Q: What surface of the target does the binder cover?

A: A mostly helical face of a BON domain-containing protein from Planctomycetota, along with some adjoining loop. The binder is a nanobody that meets it with all three CDR loops and a few framework residues. Every structure and outcome here is computed, with no measured affinity behind it.

Q: These are the sequences, numbered sequentially along each chain rather than by an antibody scheme.

Target: MTTASIDDIRPRAQAALASSPIYELRDLQVQDRSGVLLICGAVSSFYHKQLAQEVVRSVCKGIEVVNSIHVE

Starting nanobody: QVQLQESGGGLVQPGGSLRLSCAASGSIGNILYMGWYRQDPGKGRELVALIFSSGSIFYAGSVKGRFTISRDNAKNTVYLEMSSLKPEDTAVYYCNALVWTTDGILQLFWGQGTQVTVSS

Predicted starting complex, target first:
């Protein structure tokens, strides 16, 4: 179990998306907004929106994740 | 420091079944997700299935209903049960895993691949 702070976790969540084999996830951004991780950007489907959320959630435990990705 | 070893590939007739396995070993602190990608010659790798530590599962549309991913957490092993196999499923299948290593590094690892051939 990780006890890392959001300052440590945000860059790791960002890296997990940026290094993903799934190209649509690579340009998404993770922001720290007052102790909440915000996922921003655009993807082509709701499937990719949910997949990105699970990738970020897998990196963080006990930190709220808000999925602000637009489906275009 | 982390190795992924695939097994279970082979030659099978259309409509047949195979079970792939991928075992992770080495300096593993925590596996965040494991999954399978596949690659036709001359093409990029495409997602087949992912299983997250939360239990969440994602499938490619082309395999949903025919393939089942599962995980044995005690063995750090992921399985892909493939049924109703079609010639278009022919590919090299690669395991991957996002791993939090014992050294505190979050890193994505790949296996070397196992060939699946579906042919009459």
């Amino acid at each position: 179990m990780t006890t890392a702070s959001i300052d440590d976790i945000r860059p790791r969540a960002q890296a997990a998306l940026a290094s993903s084999p799934i190209y649509e996830l690579r340009d998404l951004q993770v922001q720290d907004r007052s102790g909440v991780l915000l996922i921003c950007g655009a993807v082509s489907s709701f499937y990719h929106k949910q997949l990105a959320q699970e990738v970020v959630r897998s990196v963080c435990k006990g930190i709220e994740v808000v999925n602000s990705i637009h489906v275009e | 420091q982390v190795q992924l070893q695939e097994s279970g590939g082979g030659l099978v007739q259309p409509g047949g079944s195979l079970r792939l396995s991928c075992a992770a070993s080495g300096s593993i602190g925590n596996i965040l997700y494991m999954g399978w990608y596949r690659q036709d010659p001359g093409k990029g790798r495409e997602l087949v299935a992912l299983i997250f530590s939360s239990g969440s599962i994602f499938y490619a549309g082309s395999v949903k209903g025919r393939f089942t991913i599962s995980r044995d957490n005690a063995k750090n092993t992921v399985y892909l049960e493939m049924s109703s196999l079609k010639p278009e499923d022919t590919a090299v299948y690669y395991c991957n895993a996002l791993v939090w290593t014992t050294d505190g590094i979050l890193q994505l690892f790949w296996g070397q691949g196992t060939q699946v051939t579906v042919s009459s």

The first trial concerns binder Ser56 in CDR2, which rests against target Glu54 and hydrogen-bonds to it. True or false: S56H is predicted to strengthen binding.

A: False; predicted binding gets much weaker. The variant has no reliable docked position. Serine's small hydroxyl probably reaches the carboxylate in a space that suits a ring poorly.

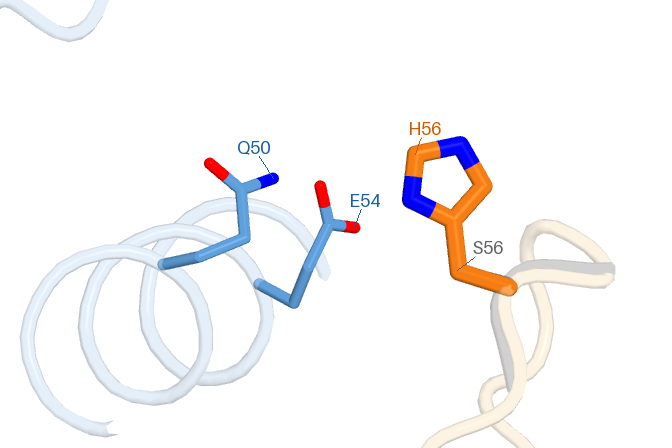
S56H beside target Gln50 and Glu54, with the old side chain gray, the new one orange and target residues blue. These views use one predicted model apiece and draw its polar contacts as dashes; the text counts only contacts that most of the models share.

Q: Binder Phe52, also in CDR2, lies against target Leu51, Glu54 and Val55. Assume F52H were introduced. Is binding predicted to drop?

A: Yes, sharply, and the modelled placement becomes uncertain. Histidine is smaller and more polar, so it likely covers the greasy leucine and valine less well.

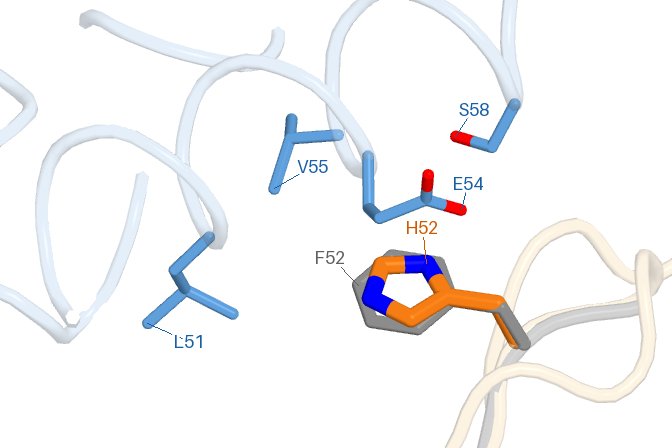
F52H, laid onto the earlier design's pose, with target Leu51, Glu54, Val55 and Ser58.

Q: In CDR3, binder Leu106 touches target Val59. In which direction does L106G push predicted binding?

A: Steeply downward, with no dependable pose. Glycine removes the hydrophobic side chain and may also loosen the loop.

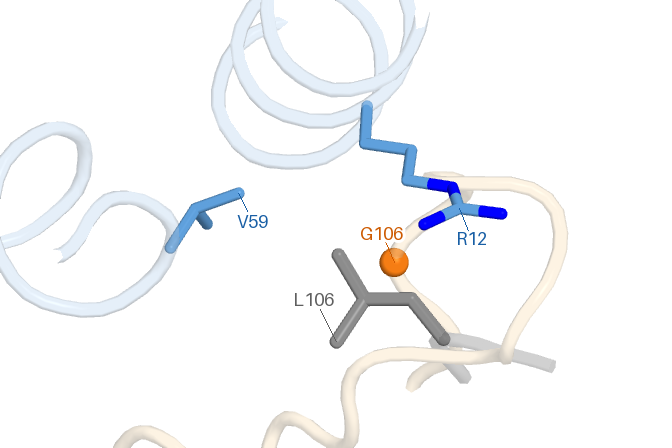
L106G, laid onto the earlier design's pose, with target Arg12 and Val59.

Q: Binder Tyr59 in CDR2 makes a backbone hydrogen bond to target Tyr47. If Y59S were made, would you predict a stronger or weaker binder?

A: Weaker, and how it docks is unclear. Serine has the same backbone, so that bond alone doesn't explain the loss. The ring may help hold this stretch of the nanobody in shape.

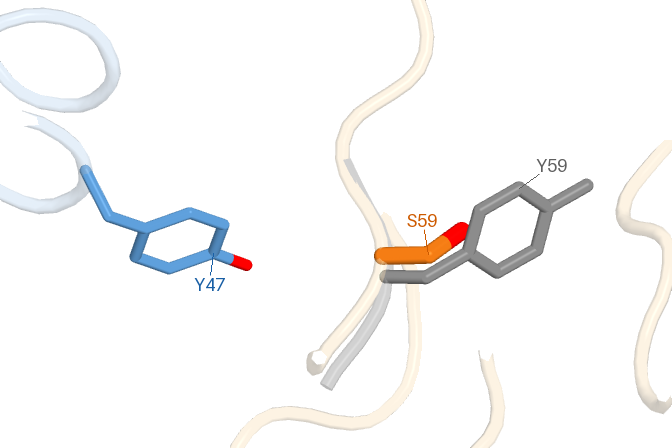
Y59S near target Tyr47.

Q: Back at binder Ser56, the hydrogen-bond partner of target Glu54, would you expect S56I to destabilise the complex?

A: Yes, it is likely destabilised a great deal, and no convincing arrangement emerges. Isoleucine offers no side-chain hydrogen bond and, like histidine, is bulkier than serine. Both results suggest a need for something small and polar.

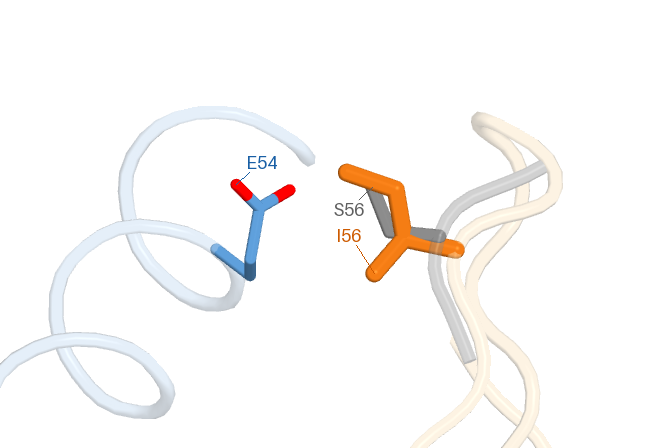
S56I next to target Glu54.

Q: Binder Asn30 in CDR1 has no steady contact with the target. Is the N30E variant predicted to be the better binder?

A: Yes, predicted better. Glu30 forms a salt bridge with target Lys61, a loop residue, probably because it has both the reach and the opposite charge. This becomes the working design.

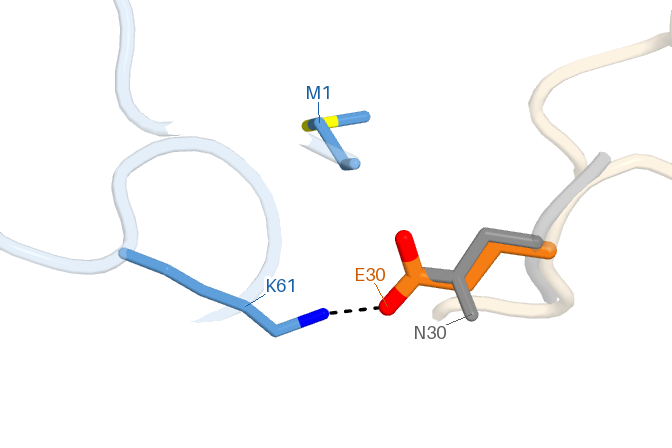
N30E with target Met1 and Lys61.

Q: Binder Leu108 in CDR3 sits against target Pro21. True or false: adding L108F improves predicted binding.

A: False; it is essentially unchanged. The ring spreads over target Ser19, Ser20 and Pro21, but either hydrophobic side chain seems to cover the proline adequately. Leu108 stays.

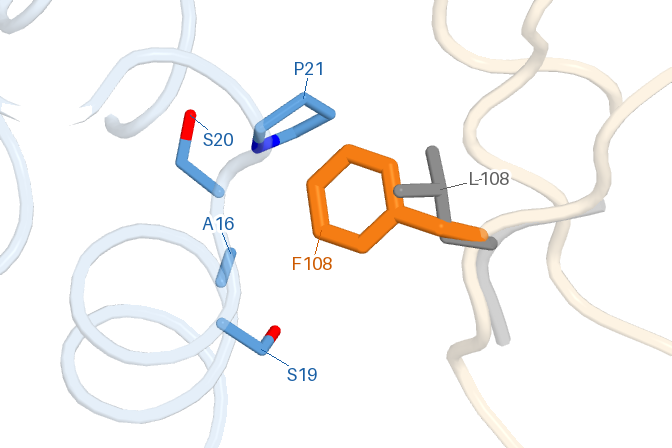
L108F with target Ala16, Ser19, Ser20 and Pro21.

Q: Binder Glu30 now pairs with target Lys61. Assume E30L were introduced. Is binding predicted to drop?

A: Yes, heavily, and the pose can no longer be trusted. Leucine cannot make a salt bridge, and it probably leaves a greasy group in a polar setting.

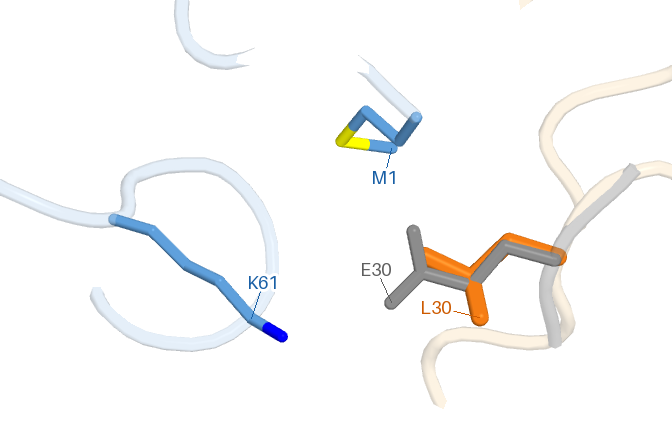
E30L with target Met1 and Lys61.

Q: In which direction does E30W, replacing the same partner of target Lys61, push predicted binding?

A: Downward. Trp30 leans on the lysine, and binder Leu98 and Leu106 pick up contact with target Ala16. That packing apparently doesn't repay the lost charge pair.

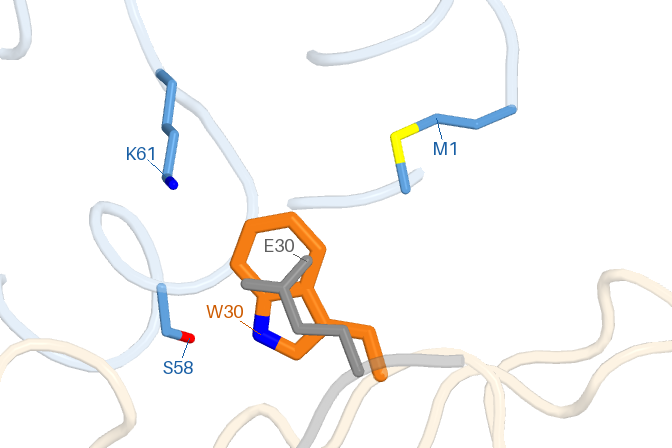
E30W with target Met1, Ser58 and Lys61.

Q: Binder Phe58 in CDR2 nestles against target Tyr47, Gln50, Leu51 and Glu54. If F58Q were made, would you predict a stronger or weaker binder?

A: Weaker. The nanobody docks differently, with Gln58 only grazing target Phe46, Tyr47 and Gln50. A polar amide is probably a poor match for the tyrosine and leucine surfaces that the ring covers.

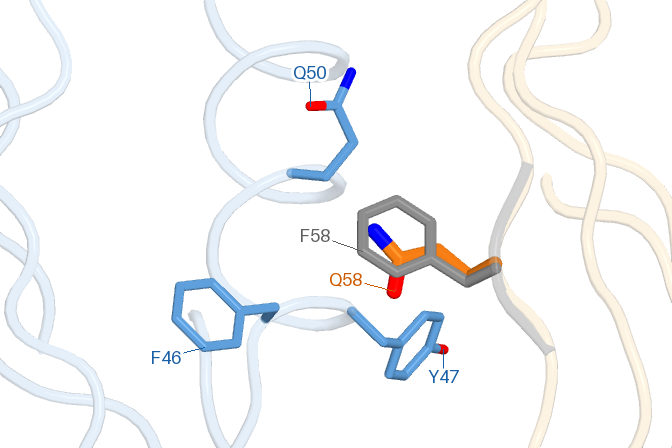
F58Q, with the old binder laid onto the new pose, near target Phe46, Tyr47 and Gln50.

Q: Would you expect L108D, at the binder leucine that touches target Pro21, to destabilise the complex?

A: Yes, likely severely, leaving no well-defined pose. Leucine and phenylalanine both serve here, so the probable cost is putting a short, charged group against the nonpolar proline ring.

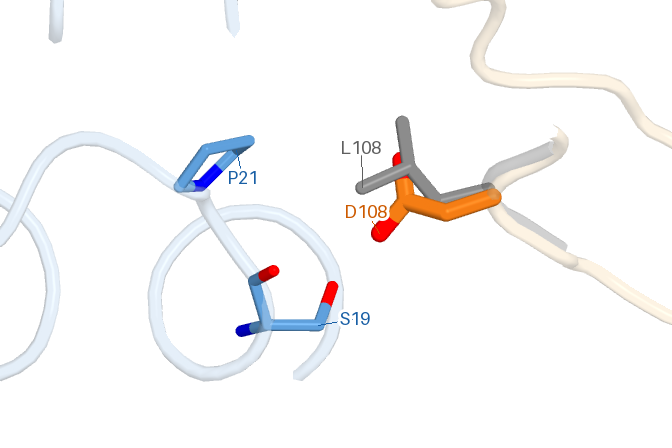
L108D, laid onto the earlier design's pose, with target Ser19 and Pro21.

Q: Consider binder Tyr59 again, with its backbone bond to target Tyr47. Is the Y59R variant predicted to be the better binder?

A: No, predicted worse. Arg59 makes no lasting target contact, and binder Ser54 loses its hydrogen bond to target Glu54, although binder Leu98 and Leu106 reach target Ala16. With serine also worse, tyrosine plausibly supports the geometry of CDR2.

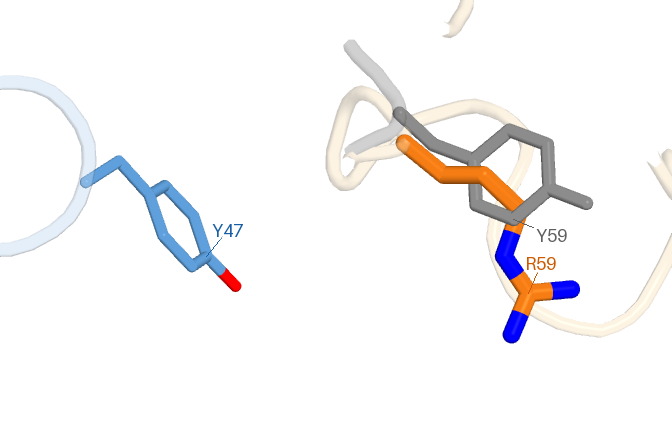
Y59R near target Tyr47.

Q: True or false: E30F, in place of the binder's salt bridge to target Lys61, strengthens predicted binding.

A: False; it gets much weaker. Phe30 merely brushes target Ser58 and Lys61, while binder Leu106 gains contact with target Ala16. All three hydrophobic replacements fall below glutamate, which points to charge as the useful feature. Glu30 stays.

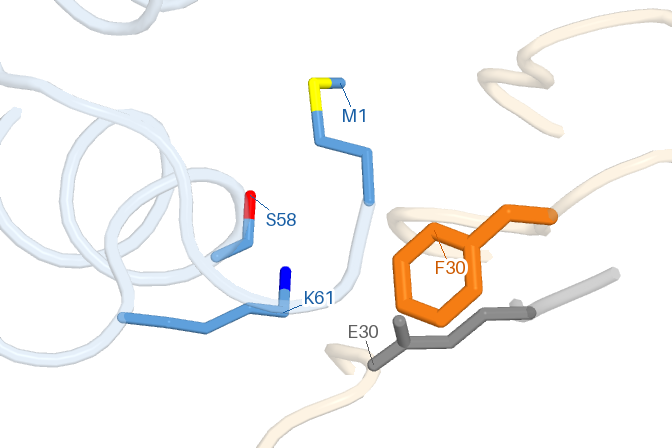
E30F with target Met1, Ser58 and Lys61.

Q: Binder Ser53 in CDR2 makes no consistent target contact. Assume S53D were introduced. Is binding predicted to drop?

A: No, it's predicted to rise. Asp53 forms a salt bridge with target Lys61, which can apparently engage acidic groups from both CDR1 and CDR2. The working design now carries N30E and S53D.

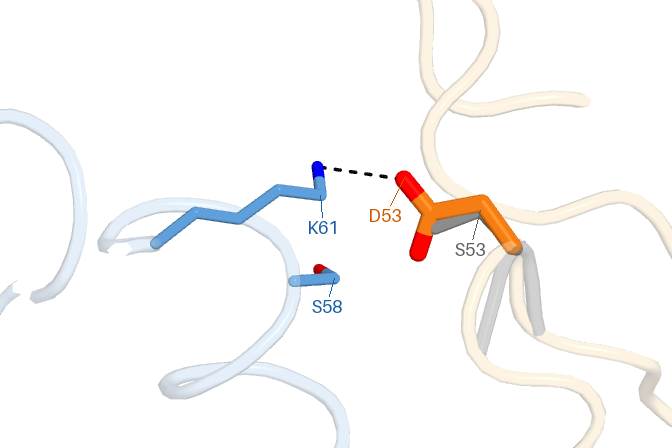
S53D with target Ser58 and Lys61.

Q: Binder Leu32 in CDR1 contacts target Ser58 and Val59. In which direction does L32Y push predicted binding?

A: Upward. Tyr32 keeps both contacts, and also lies against target Arg12 and hydrogen-bonds to it. Binder Leu106 trades target Val59 for Ala15 and Ala16, and binder Leu98 meets that same Ala16. The gain likely comes from a longer side chain that preserves the packing and adds a polar tip, since Ala16 contacts also appear in weaker variants. L32Y joins the working design.

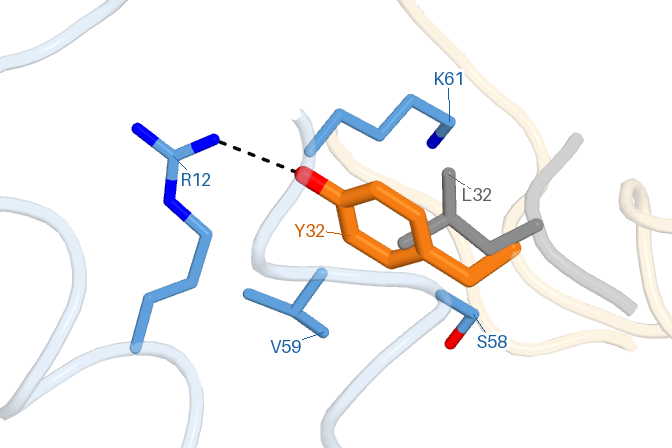
L32Y with target Arg12, Ser58, Val59 and Lys61.

Q: Binder Phe58 still lies against target Tyr47, Gln50, Leu51 and Glu54. If F58M were made, would you predict a stronger or weaker binder?

A: Neither; comparable to before. Met58 keeps those contacts except the one to Glu54. Binder Tyr33 now touches target Val55, while binder Phe52 leaves target Leu51. Set beside the glutamine result, this suggests that hydrophobic bulk matters more here than aromaticity. Phe58 stays.

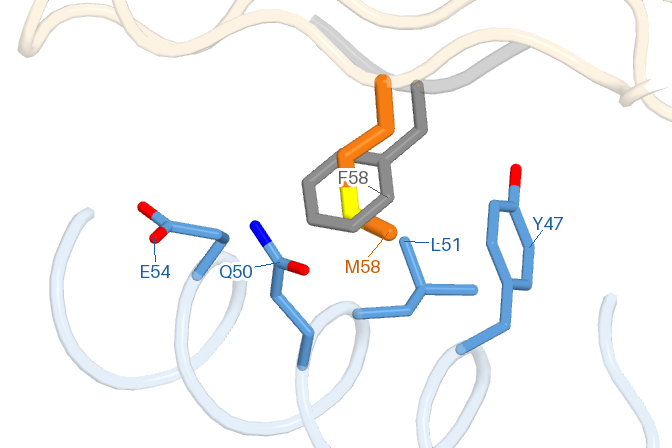
F58M with target Tyr47, Gln50, Leu51 and Glu54.

Q: Which design comes out best overall?

A: The one combining N30E, L32Y and S53D. It is predicted to bind far better than the starting nanobody, and its interface is modelled with confidence.

Final nanobody: QVQLQESGGGLVQPGGSLRLSCAASGSIGEIYYMGWYRQDPGKGRELVALIFDSGSIFYAGSVKGRFTISRDNAKNTVYLEMSSLKPEDTAVYYCNALVWTTDGILQLFWGQGTQVTVSS

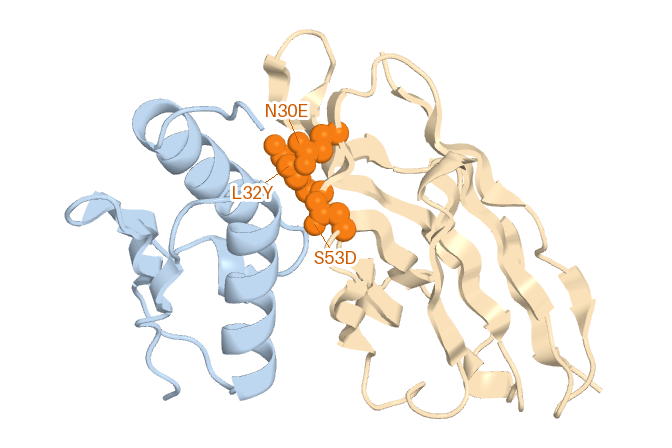
The whole final complex, target pale blue and binder pale orange, with side chains that differ from the start as orange spheres.

Q: What does this target want from a binder?

A: The predictions favor hydrophobic packing with well-placed polar partners around it. Over the target helix bearing Tyr47, Leu51 and Val55, they favor phenylalanine at binder position 52 and phenylalanine or methionine at 58. Target Pro21 suits leucine or phenylalanine at binder 108, and binder Leu106 is worth keeping beside target Arg12, Ala15 and Ala16. The binder's Tyr37 and Trp110 on target Pro21, Leu47 on target Tyr47, and Trp100 on target Arg12 also contribute contacts, though no trial tests them.

Among polar partners, they favor acidic residues at binder 30 and 53 for target Lys61, and tyrosine at binder 32 for target Arg12. Target Glu54 takes hydrogen bonds from binder Ser54 and Ser56, and binder Tyr59 appears to support that region.

They weigh against bulk at binder 56, hydrophobic residues at 30, polar or charged replacements at 52, 58 and 108, glycine at 106, and serine or arginine at 59.